# Substitutions in a minibinder against a Bacteroidota cofactor biosynthesis protein

The target is a dinitrogenase iron-molybdenum cofactor biosynthesis domain-containing protein from Bacteroidota, possibly one domain of it.

Target sequence: MKRKFAVPLENGVLCSHFGHCTQFAFIDTDGNTVLSETLATPPPHEPGILPLWLYGEQVTDIIAGGMGQHAQSILVQNGIKVHMGAPQKSAKALVEDCLNDILETGANQCDH

Starting 65-residue minibinder: SLSPRARRDLRMAERYGPAAQPIINVLARRAAAGEDDEDDDDRAFSPAETREMTAAYLEMKRRQQ

In silico complex, binder last:
């Protein structure tokens, strides 16, 4: 089963500010095998643009610490699985935790 | 001087061209309904709004090829 994970990054680990991070890791997987990791610069911040960009990049999963309702609504409605409240680890470590069904998740840190 | 919303609309139209207009329209309708009062990014988009924005975004990408 092929998946494409998006992980917002700051200083090489999960960024707590989904909408304002400077870099994303895209990690392609097949089953439990990591196929590739690439780094991408997100588009300039505008309401709704970042989650639409992820959809256009054919992302299937996003791992986030916190996320606003604008972004979450677009992602979920477009069928992207959201892994919320994840710890500040590297993109590869988070994806491997997810593939092994041990990823820590919790409350949305950006929820009001 | 332009309002924050008007500046955003100009930025989007300038960056993405006329294909961005449906996204600008969704955001304008939300503002008219009072959903931009206090400018809270946490308000969810409806399924209809999301479909409209998504279709516009895909067209924007197509035109940038």
């Amino acid at each position: 089963m092929k998946r494409k994970f998006a992980v917002p990054l700051e200083n090489g680990v999960l960024c707590s500010h989904f909408g304002h991070c400077t870099q994303f890791a895209f990690i392609d997987t097949d089953g439990n095998t990591v196929l590739s990791e690439t780094l991408a610069t997100p588009p300039p911040h505008e309401p709704g643009i970042l989650p639409l960009w992820l959809y256009g990049e054919q992302v299937t999963d996003i791992i986030a610490g916190g996320m606003g309702q604008h972004a979450q609504s677009i992602l979920v409605q477009n069928g992207i699985k959201v892994h919320m409240g994840a710890p500040q680890k590297s993109a590869k470590a988070l994806v491997e935790d997810c593939l092994n069904d041990i990823l820590e998740t919790g409350a949305n840190q950006c929820d009001h | 001087s332009l309002s924050p919303r008007a500046r955003r609309d100009l930025r989007m139209a300038e960056r993405y061209g006329p294909a961005a207009q449906p996204i600008i329209n969704v955001l304008a309708r939300r503002a008219a309904a009072g959903e931009d009062d206090e400018d809270d990014d946490d308000r969810a988009f409806s399924p209809a709004e999301t479909r409209e924005m998504t279709a516009a975004y895909l067209e924007m990408k197509r035109r940038q090829q």

All structures and binding changes here are computed, and none has been measured.

The site includes a target loop carrying Pro44, the acidic Glu46 and Pro47, followed by a helical stretch with Ile49, Leu52, Trp53 and Tyr55. Another helical stretch presents Gln69, His70, Ser73, Ile74, Gln77 and Asn78.

The binder's first helix faces the target loop, and its second reaches target Pro47 and His70. An acidic binder loop then passes target Gln69 and His70, and the third helix lies across both helical stretches. Each trial modifies the template, meaning the best design so far. Substitutions always refer to the binder.

## Trial 1: Asp41Asn + Arg43Tyr + Thr50Tyr

In the binder loop, Asp41 grazes target Gly68 and Gln69, and Arg43 makes a backbone hydrogen bond to target His70. Thr50, in the third helix, rests against target Ile74 and Gln77 and hydrogen-bonds to the latter.

Computed binding goes down sharply, and the variant cannot be placed reliably. Tyrosine may be too bulky for position 50, but the three effects cannot be separated.

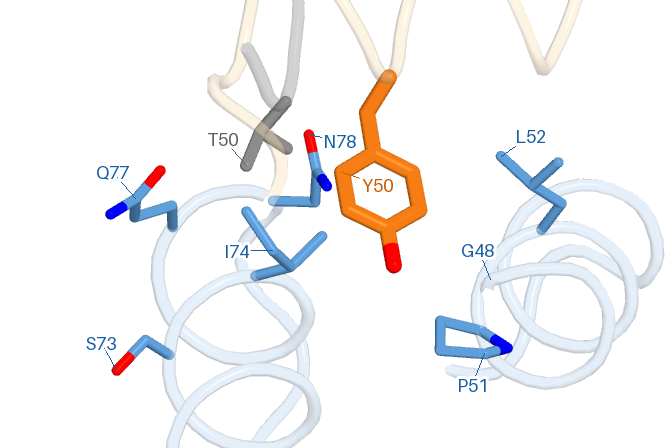
Thr50Tyr near target Ile74, Gln77 and Asn78, with the old side chain gray, the new one orange and target residues blue. Throughout, dashed lines are the polar contacts of just the one model drawn; the discussion ignores those that don't recur across predictions.

## Trial 2: Arg30Tyr + Asp41Val + Asp42Glu

Arg30, in the second helix, hydrogen-bonds to target His70. The two loop aspartates only brush the region around target Gln69.

This combination sends computed binding down. Tyr30 and Val41 both lean on target His70, and Glu42 gains a backbone hydrogen bond to target Gln69. These contacts may not repay the loss of Arg30's hydrogen bond and of the salt bridge from binder Lys61 to target Glu57.

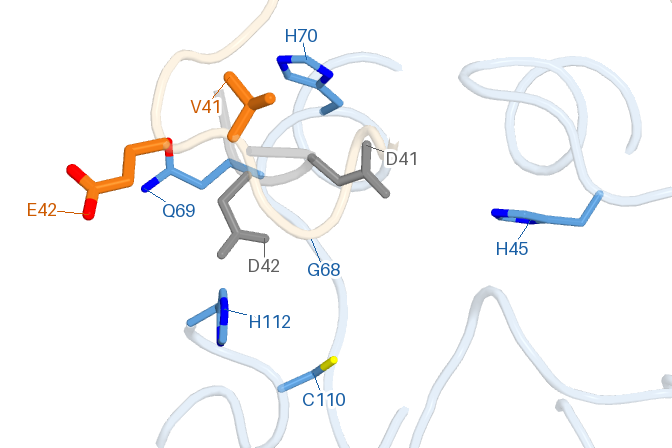
Asp41Val and Asp42Glu beside target Gly68, Gln69 and His70.

## Trial 3: Arg15Trp

Arg15, in the first helix, lies against target Pro44 and forms a salt bridge with target Glu46.

Computed binding goes down. Tryptophan keeps the proline contact but cannot pair with the carboxylate, which suggests that positive charge serves better here than a broad aromatic surface.

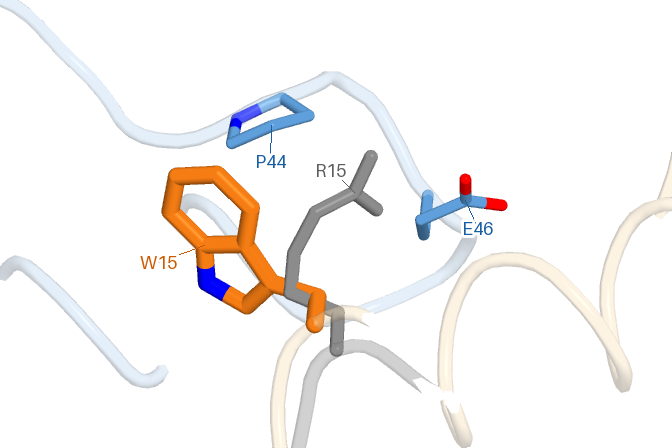
Arg15Trp with target Pro44 and Glu46.

## Trial 4: Arg8Ile + Phe45Lys + Tyr57Phe

Arg8, in the first helix, touches target Pro47. Loop residue Phe45 covers target His70 and Ile74, with backbone hydrogen bonds to Ser73 and Gln77. Tyr57, in the third helix, meets target Leu52 and Trp53.

The fall in computed binding is large, and no dependable pose emerges. Putting a charged lysine against target Ile74 is a plausible cause, although either companion substitution could contribute.

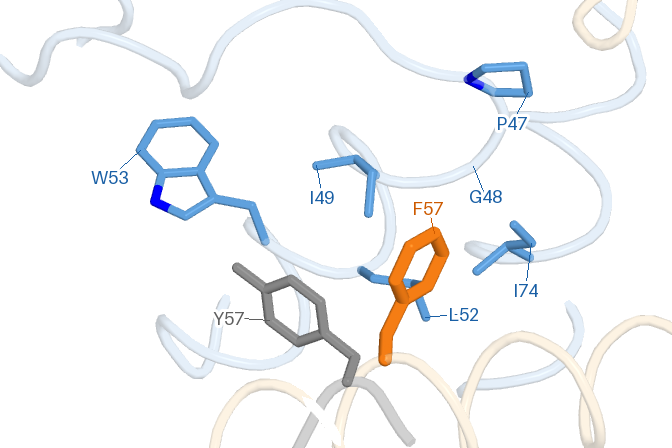
Tyr57Phe laid onto the template's pose, near target Leu52 and Trp53.

## Trial 5: Asp41Gln + Asp42Ala + Met53Phe

The two aspartates sit at the fringe of the interface near target Gln69, while Met53, in the third helix, presses on target Leu52.

Computed binding drops steeply, so the starting design remains the template. Without a trustworthy pose, one can only guess that a rigid ring fits poorly where flexible methionine sat, or that the loop changes shape.

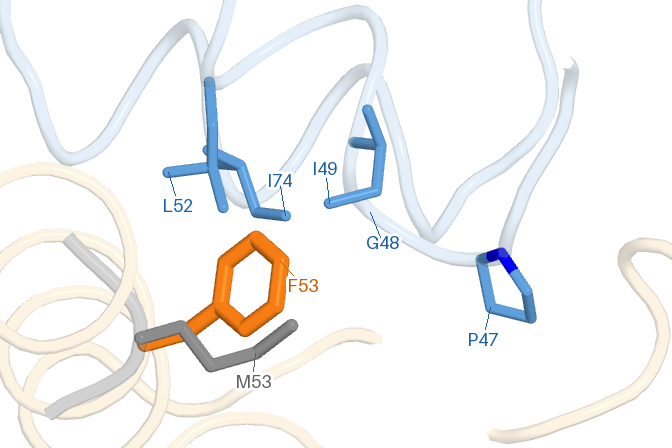
Met53Phe laid onto the template's pose, near target Ile49, Leu52 and Ile74.

## Trial 6: Asp37Pro

Asp37 lies in the binder loop and has no lasting contact with the target.

Computed binding goes up, and the variant becomes the template. Pro37 makes a backbone hydrogen bond to target His70, binder Glu38 reaches target Pro47, and binder Asp42 gains backbone hydrogen bonds to target Gln69 and His70. Proline restricts backbone rotation, so it may hold the loop in a shape that suits this surface.

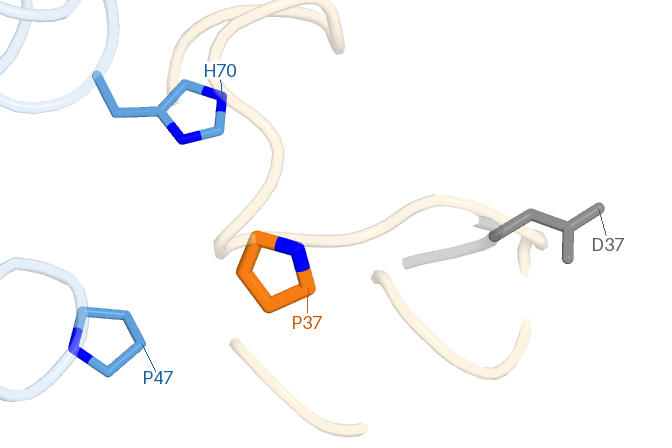
Asp37Pro near target Pro47 and His70, with the old binder laid onto the new pose.

## Trial 7: Asp39Glu

Loop residue Asp39 only skims target His70. Glutamate keeps its charge and adds one methylene group.

With this change, computed binding goes down. Glu39 finds no steady partner, and the backbone hydrogen bonds from Pro37 to target His70 and from Asp42 to target Gln69 disappear. In this version of the loop, the longer side chain seems to unsettle its neighbours.

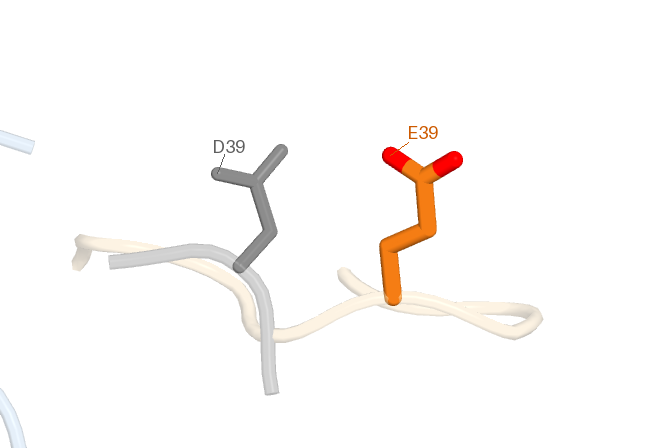
Asp39Glu, with the old binder laid onto the new pose and no target residue near enough to draw.

## Trial 8: Pro37Ser

Pro37, whose backbone bonds to target His70, gives way to the more flexible serine.

Computed binding falls, and proline stays. Ser37 hardly reaches target His70, and although binder Asp41 picks up that residue, the contacts that Glu38 and Asp42 gained in trial 6 vanish. Both aspartate and serine trail proline, supporting the idea that stiffness helps here.

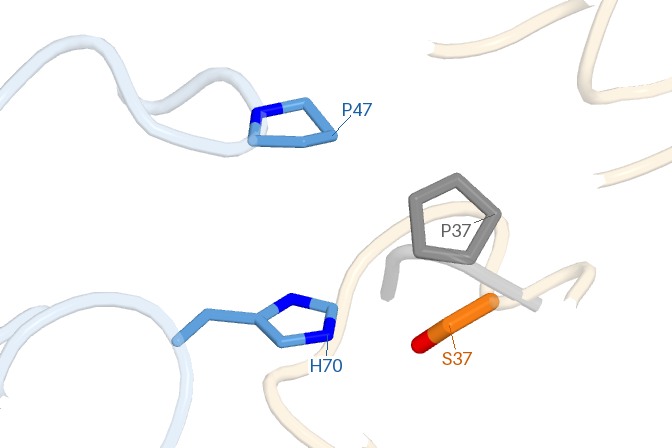
Pro37Ser with target Pro47 and His70.

## Trial 9: Phe45Tyr

Phe45 lies over target His70 and Ile74 and has a backbone hydrogen bond to Gln77. Tyrosine adds a hydroxyl to the ring.

Computed binding rises, and Tyr45 joins the template. It keeps those contacts, while binder Pro37 gives up its bond to target His70 and replaces Glu38 against target Pro47. The hydroxyl has no evident partner, so the contacts do not explain the gain.

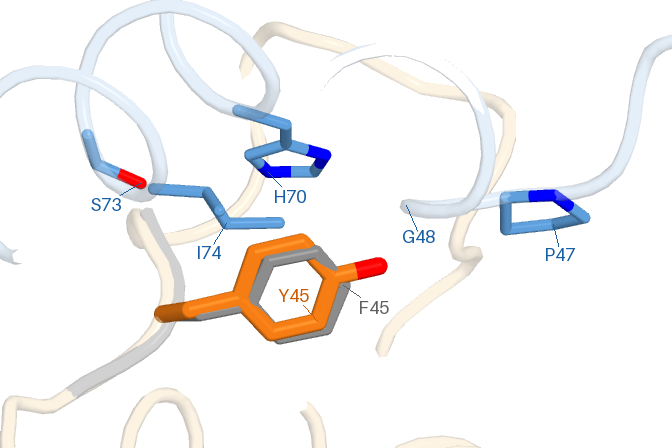
Phe45Tyr among target Pro47, His70, Ser73 and Ile74.

## Trial 10: Asp42Gly + Ala44Pro + Thr50Val

Asp42 makes backbone hydrogen bonds to target Gln69 and His70, and nearby Ala44 lightly touches those residues and Ser73. Thr50 still meets target Ile74 and hydrogen-bonds to Gln77.

Computed binding goes far down, leaving no reliable pose and the template unchanged. Loosening one loop position while stiffening another may distort this particular loop, but no single substitution can be blamed.

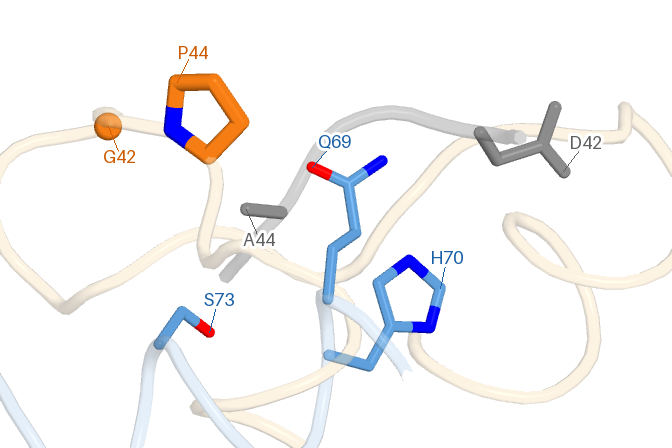
Asp42Gly and Ala44Pro laid onto the template's pose, near target Gln69, His70 and Ser73.

## Trial 11: Asp39Glu + Asp42Gly + Met60Ile

Asp39 grazes target His70, and Asp42 bonds through its backbone to target Gln69 and His70. Met60, in the third helix, just reaches target Ile49.

Together they move computed binding up, and all three are kept. Gly42 loses the bonds at its position, and Ile60 has no steady contact. However, Glu39's backbone and binder Arg30 now hydrogen-bond to target His70, Glu38 returns to target Pro47, and Asp40 trades its earlier contacts for a backbone-to-backbone bond with target Gln69.

Asp39Glu alone lowered computed binding, so context appears to matter. Glycine may let the loop settle differently, though Ile60 and Tyr45 are also new since trial 7.

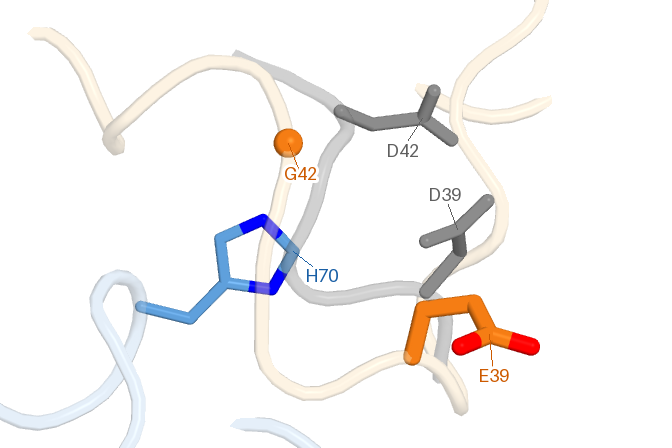
Asp42Gly and Asp39Glu with target His70.

## Trial 12: Arg5Ala + Ala44Pro + Thr50Val

Arg5, in the first helix, has no regular target partner. Ala44 brushes target Gln69 and Ser73, and Thr50 retains its packing and its hydrogen bond to target Gln77.

Computed binding goes up, making this the template. Val50 sits against target Ile74 and Gln77 without the hydrogen bond, while Ala5 and binder Pro44 add no contacts. Binder Met53 gains target Ile74, but several other contacts lapse, including Arg30's bond to target His70, so the cause is unclear.

All three substitutions from trial 10 are now present. Their effect evidently depends on what occupies positions 5, 39 or 60.

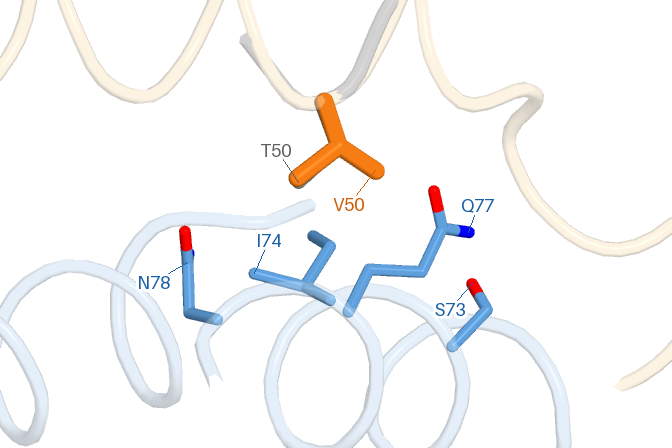
Thr50Val beside target Ser73, Ile74, Gln77 and Asn78.

## Trial 13: Met12Tyr + Tyr45Phe + Pro47Ala

Met12, in the first helix, nestles against target Glu46 and Ile49. Tyr45 covers target His70 and Ile74, and the binder's own Pro47, in the third helix, skims target Gln77.

The result is a large drop in computed binding. Yet Tyr12 and Phe45 keep the old contacts, Tyr12 hydrogen-bonds to the backbone of target Pro47, and Ala47 adds a backbone bond to target Gln77. Only binder Lys61's contact with target Gly56 goes, which hardly explains the drop. Reversing trial 9 and placing a ring at position 12 may both cost something.

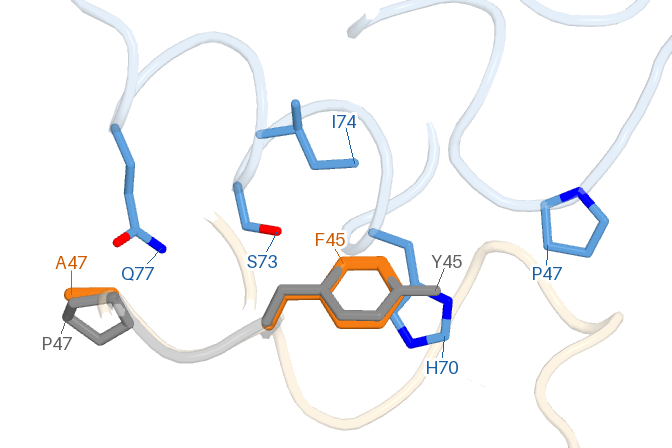
Tyr45Phe and Pro47Ala near target His70, Ile74 and Gln77.

## Trial 14: Gly42Asp + Pro44Arg + Tyr45Arg

Binder Gly42 and Pro44 make only glancing contacts around target Gln69, whereas Tyr45 packs against target His70 and Ile74.

Computed binding plunges, and the complex has no convincing arrangement. As in trial 4, a positive side chain replaces the ring at position 45. This suggests a need for an aromatic residue, although neither trial isolates it.

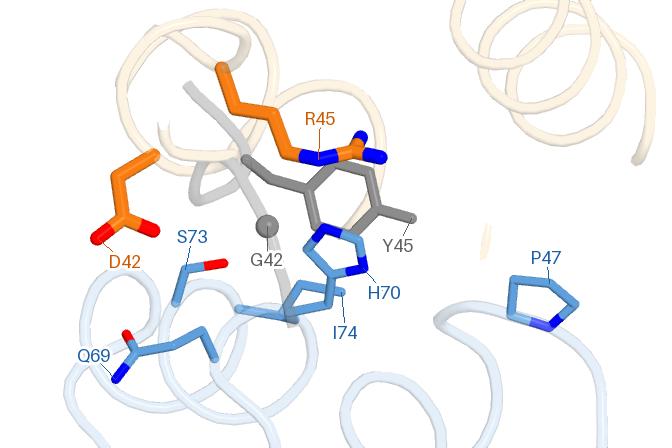
Tyr45Arg and Gly42Asp laid onto the template's pose, near target Gln69, His70 and Ile74.

## Trial 15: Met12Phe

Met12, which contacts target Glu46 and Ile49, now changes alone to another hydrophobic residue.

Computed binding goes down a long way. Phe12 holds no steady contact, and binder Arg8 loses target Pro47. Hydrophobicity is apparently not enough, and methionine's slender, flexible chain probably fits where a ring sits awkwardly.

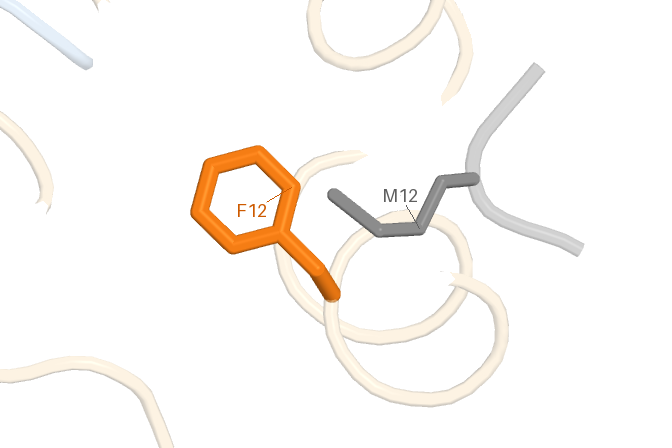
Met12Phe, with the old binder laid onto the new pose and no target residue near enough to draw.

## Trial 16: Met12Arg

The same methionine, beside target Glu46 and Ile49, becomes a long, positively charged residue.

Again computed binding falls sharply. Arg12 forms a salt bridge with target Glu46 and touches target Pro47, but binder Arg11 and Arg8 lose those respective contacts. The new arginine seems merely to displace its neighbours while giving up the packing against target Ile49.

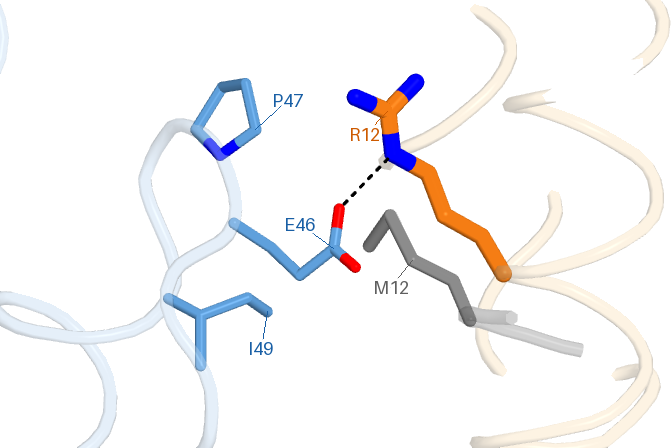
Met12Arg with target Glu46, Pro47 and Ile49.

## Trial 17: Val50Thr

Val50 rests on target Ile74 and Gln77. Threonine restores a hydroxyl in a side chain of similar shape.

Computed binding is essentially unchanged, and the template keeps valine. The hydrogen bond to target Gln77 returns, as does binder Pro47's contact with that residue. The bond may only offset the cost of taking the hydroxyl out of water. This suggests that trial 12 owed its gain more to Arg5Ala, Ala44Pro or both.

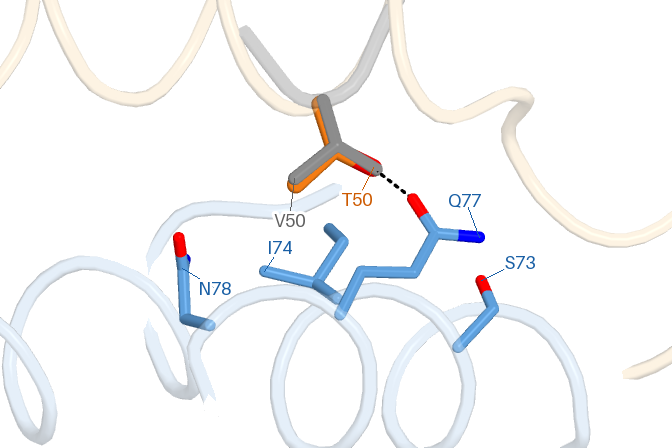
Val50Thr beside target Ser73, Ile74, Gln77 and Asn78.

## Trial 18: Arg11Tyr + Met12Ile + Pro44Asn

In the first helix, Arg11 forms a salt bridge with target Glu46, and Met12 touches target Glu46 and Ile49. Binder Pro44 grazes target Gln69 and Ser73.

Computed binding goes down heavily. Tyr11 and Ile12 both touch target Glu46, but the salt bridge and the Ile49 contact are gone. Asn44 meets target Ser73, while binder Asp40 loses its backbone-to-backbone bonds with target Gln69 and His70. Changes in either region could be responsible.

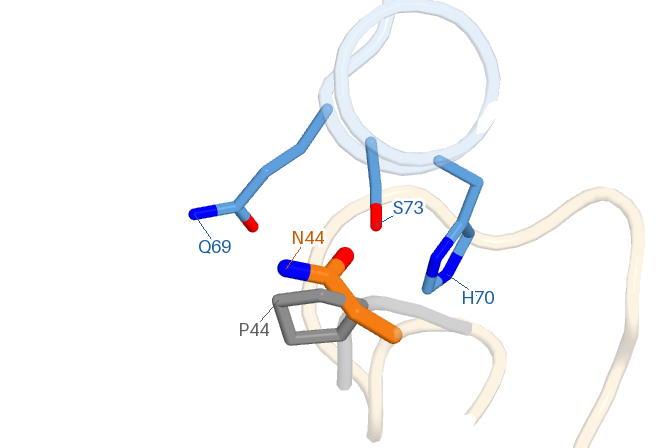
Pro44Asn near target Gln69, His70 and Ser73.

## The resulting design

The best design is the template from trial 12, with computed binding far above that of the start. It carries Arg5Ala + Asp37Pro + Asp39Glu + Asp42Gly + Ala44Pro + Phe45Tyr + Thr50Val + Met60Ile, and its interface is predicted with confidence.

Final sequence: SLSPAARRDLRMAERYGPAAQPIINVLARRAAAGEDPEEDDGRPYSPAEVREMTAAYLEIKRRQQ

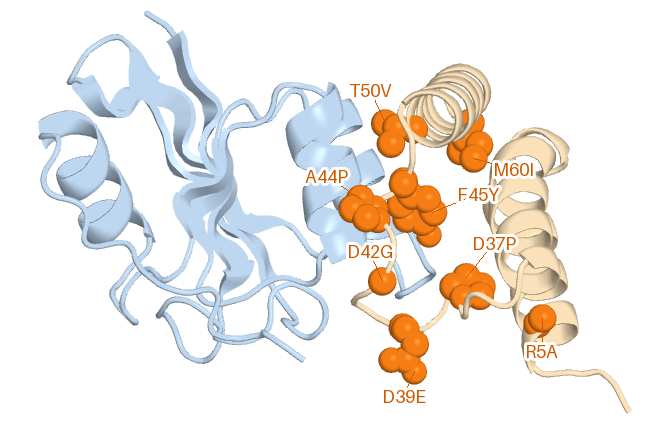
The whole final complex, with the target pale blue, the binder pale orange and side chains that differ from the start as orange spheres.

## What this target wants from a binder

In the first helix, the predictions favor methionine at position 12, against target Glu46 and Ile49. Phenylalanine and arginine each do much worse, as do combinations containing tyrosine or isoleucine. They also favor positive charge near target Glu46: arginine beats tryptophan at 15, and Arg11 supplies the final salt bridge.

In the loop, they favor proline at 37 and an aromatic ring at 45, preferably tyrosine, over target His70 and Ile74. The loop holds target Gln69 and His70 largely through backbone hydrogen bonds, so its shape probably matters most. Binder Glu39, Gly42 and Pro44 are supported only in combination with other changes.

In the third helix, a small branched residue suits position 50, with valine and threonine about equal. Binder Met53, Thr54, Tyr57 and Leu58 cover target Leu52, Trp53, Tyr55 and Ile74 in the model, though none is tested alone.

The predictions argue against rings or charge at 12 and, less directly, against positive charge at 45 and bulky rings at 50 or 53. An extra hydrogen bond or salt bridge is not enough to raise computed binding, particularly when it displaces an existing contact.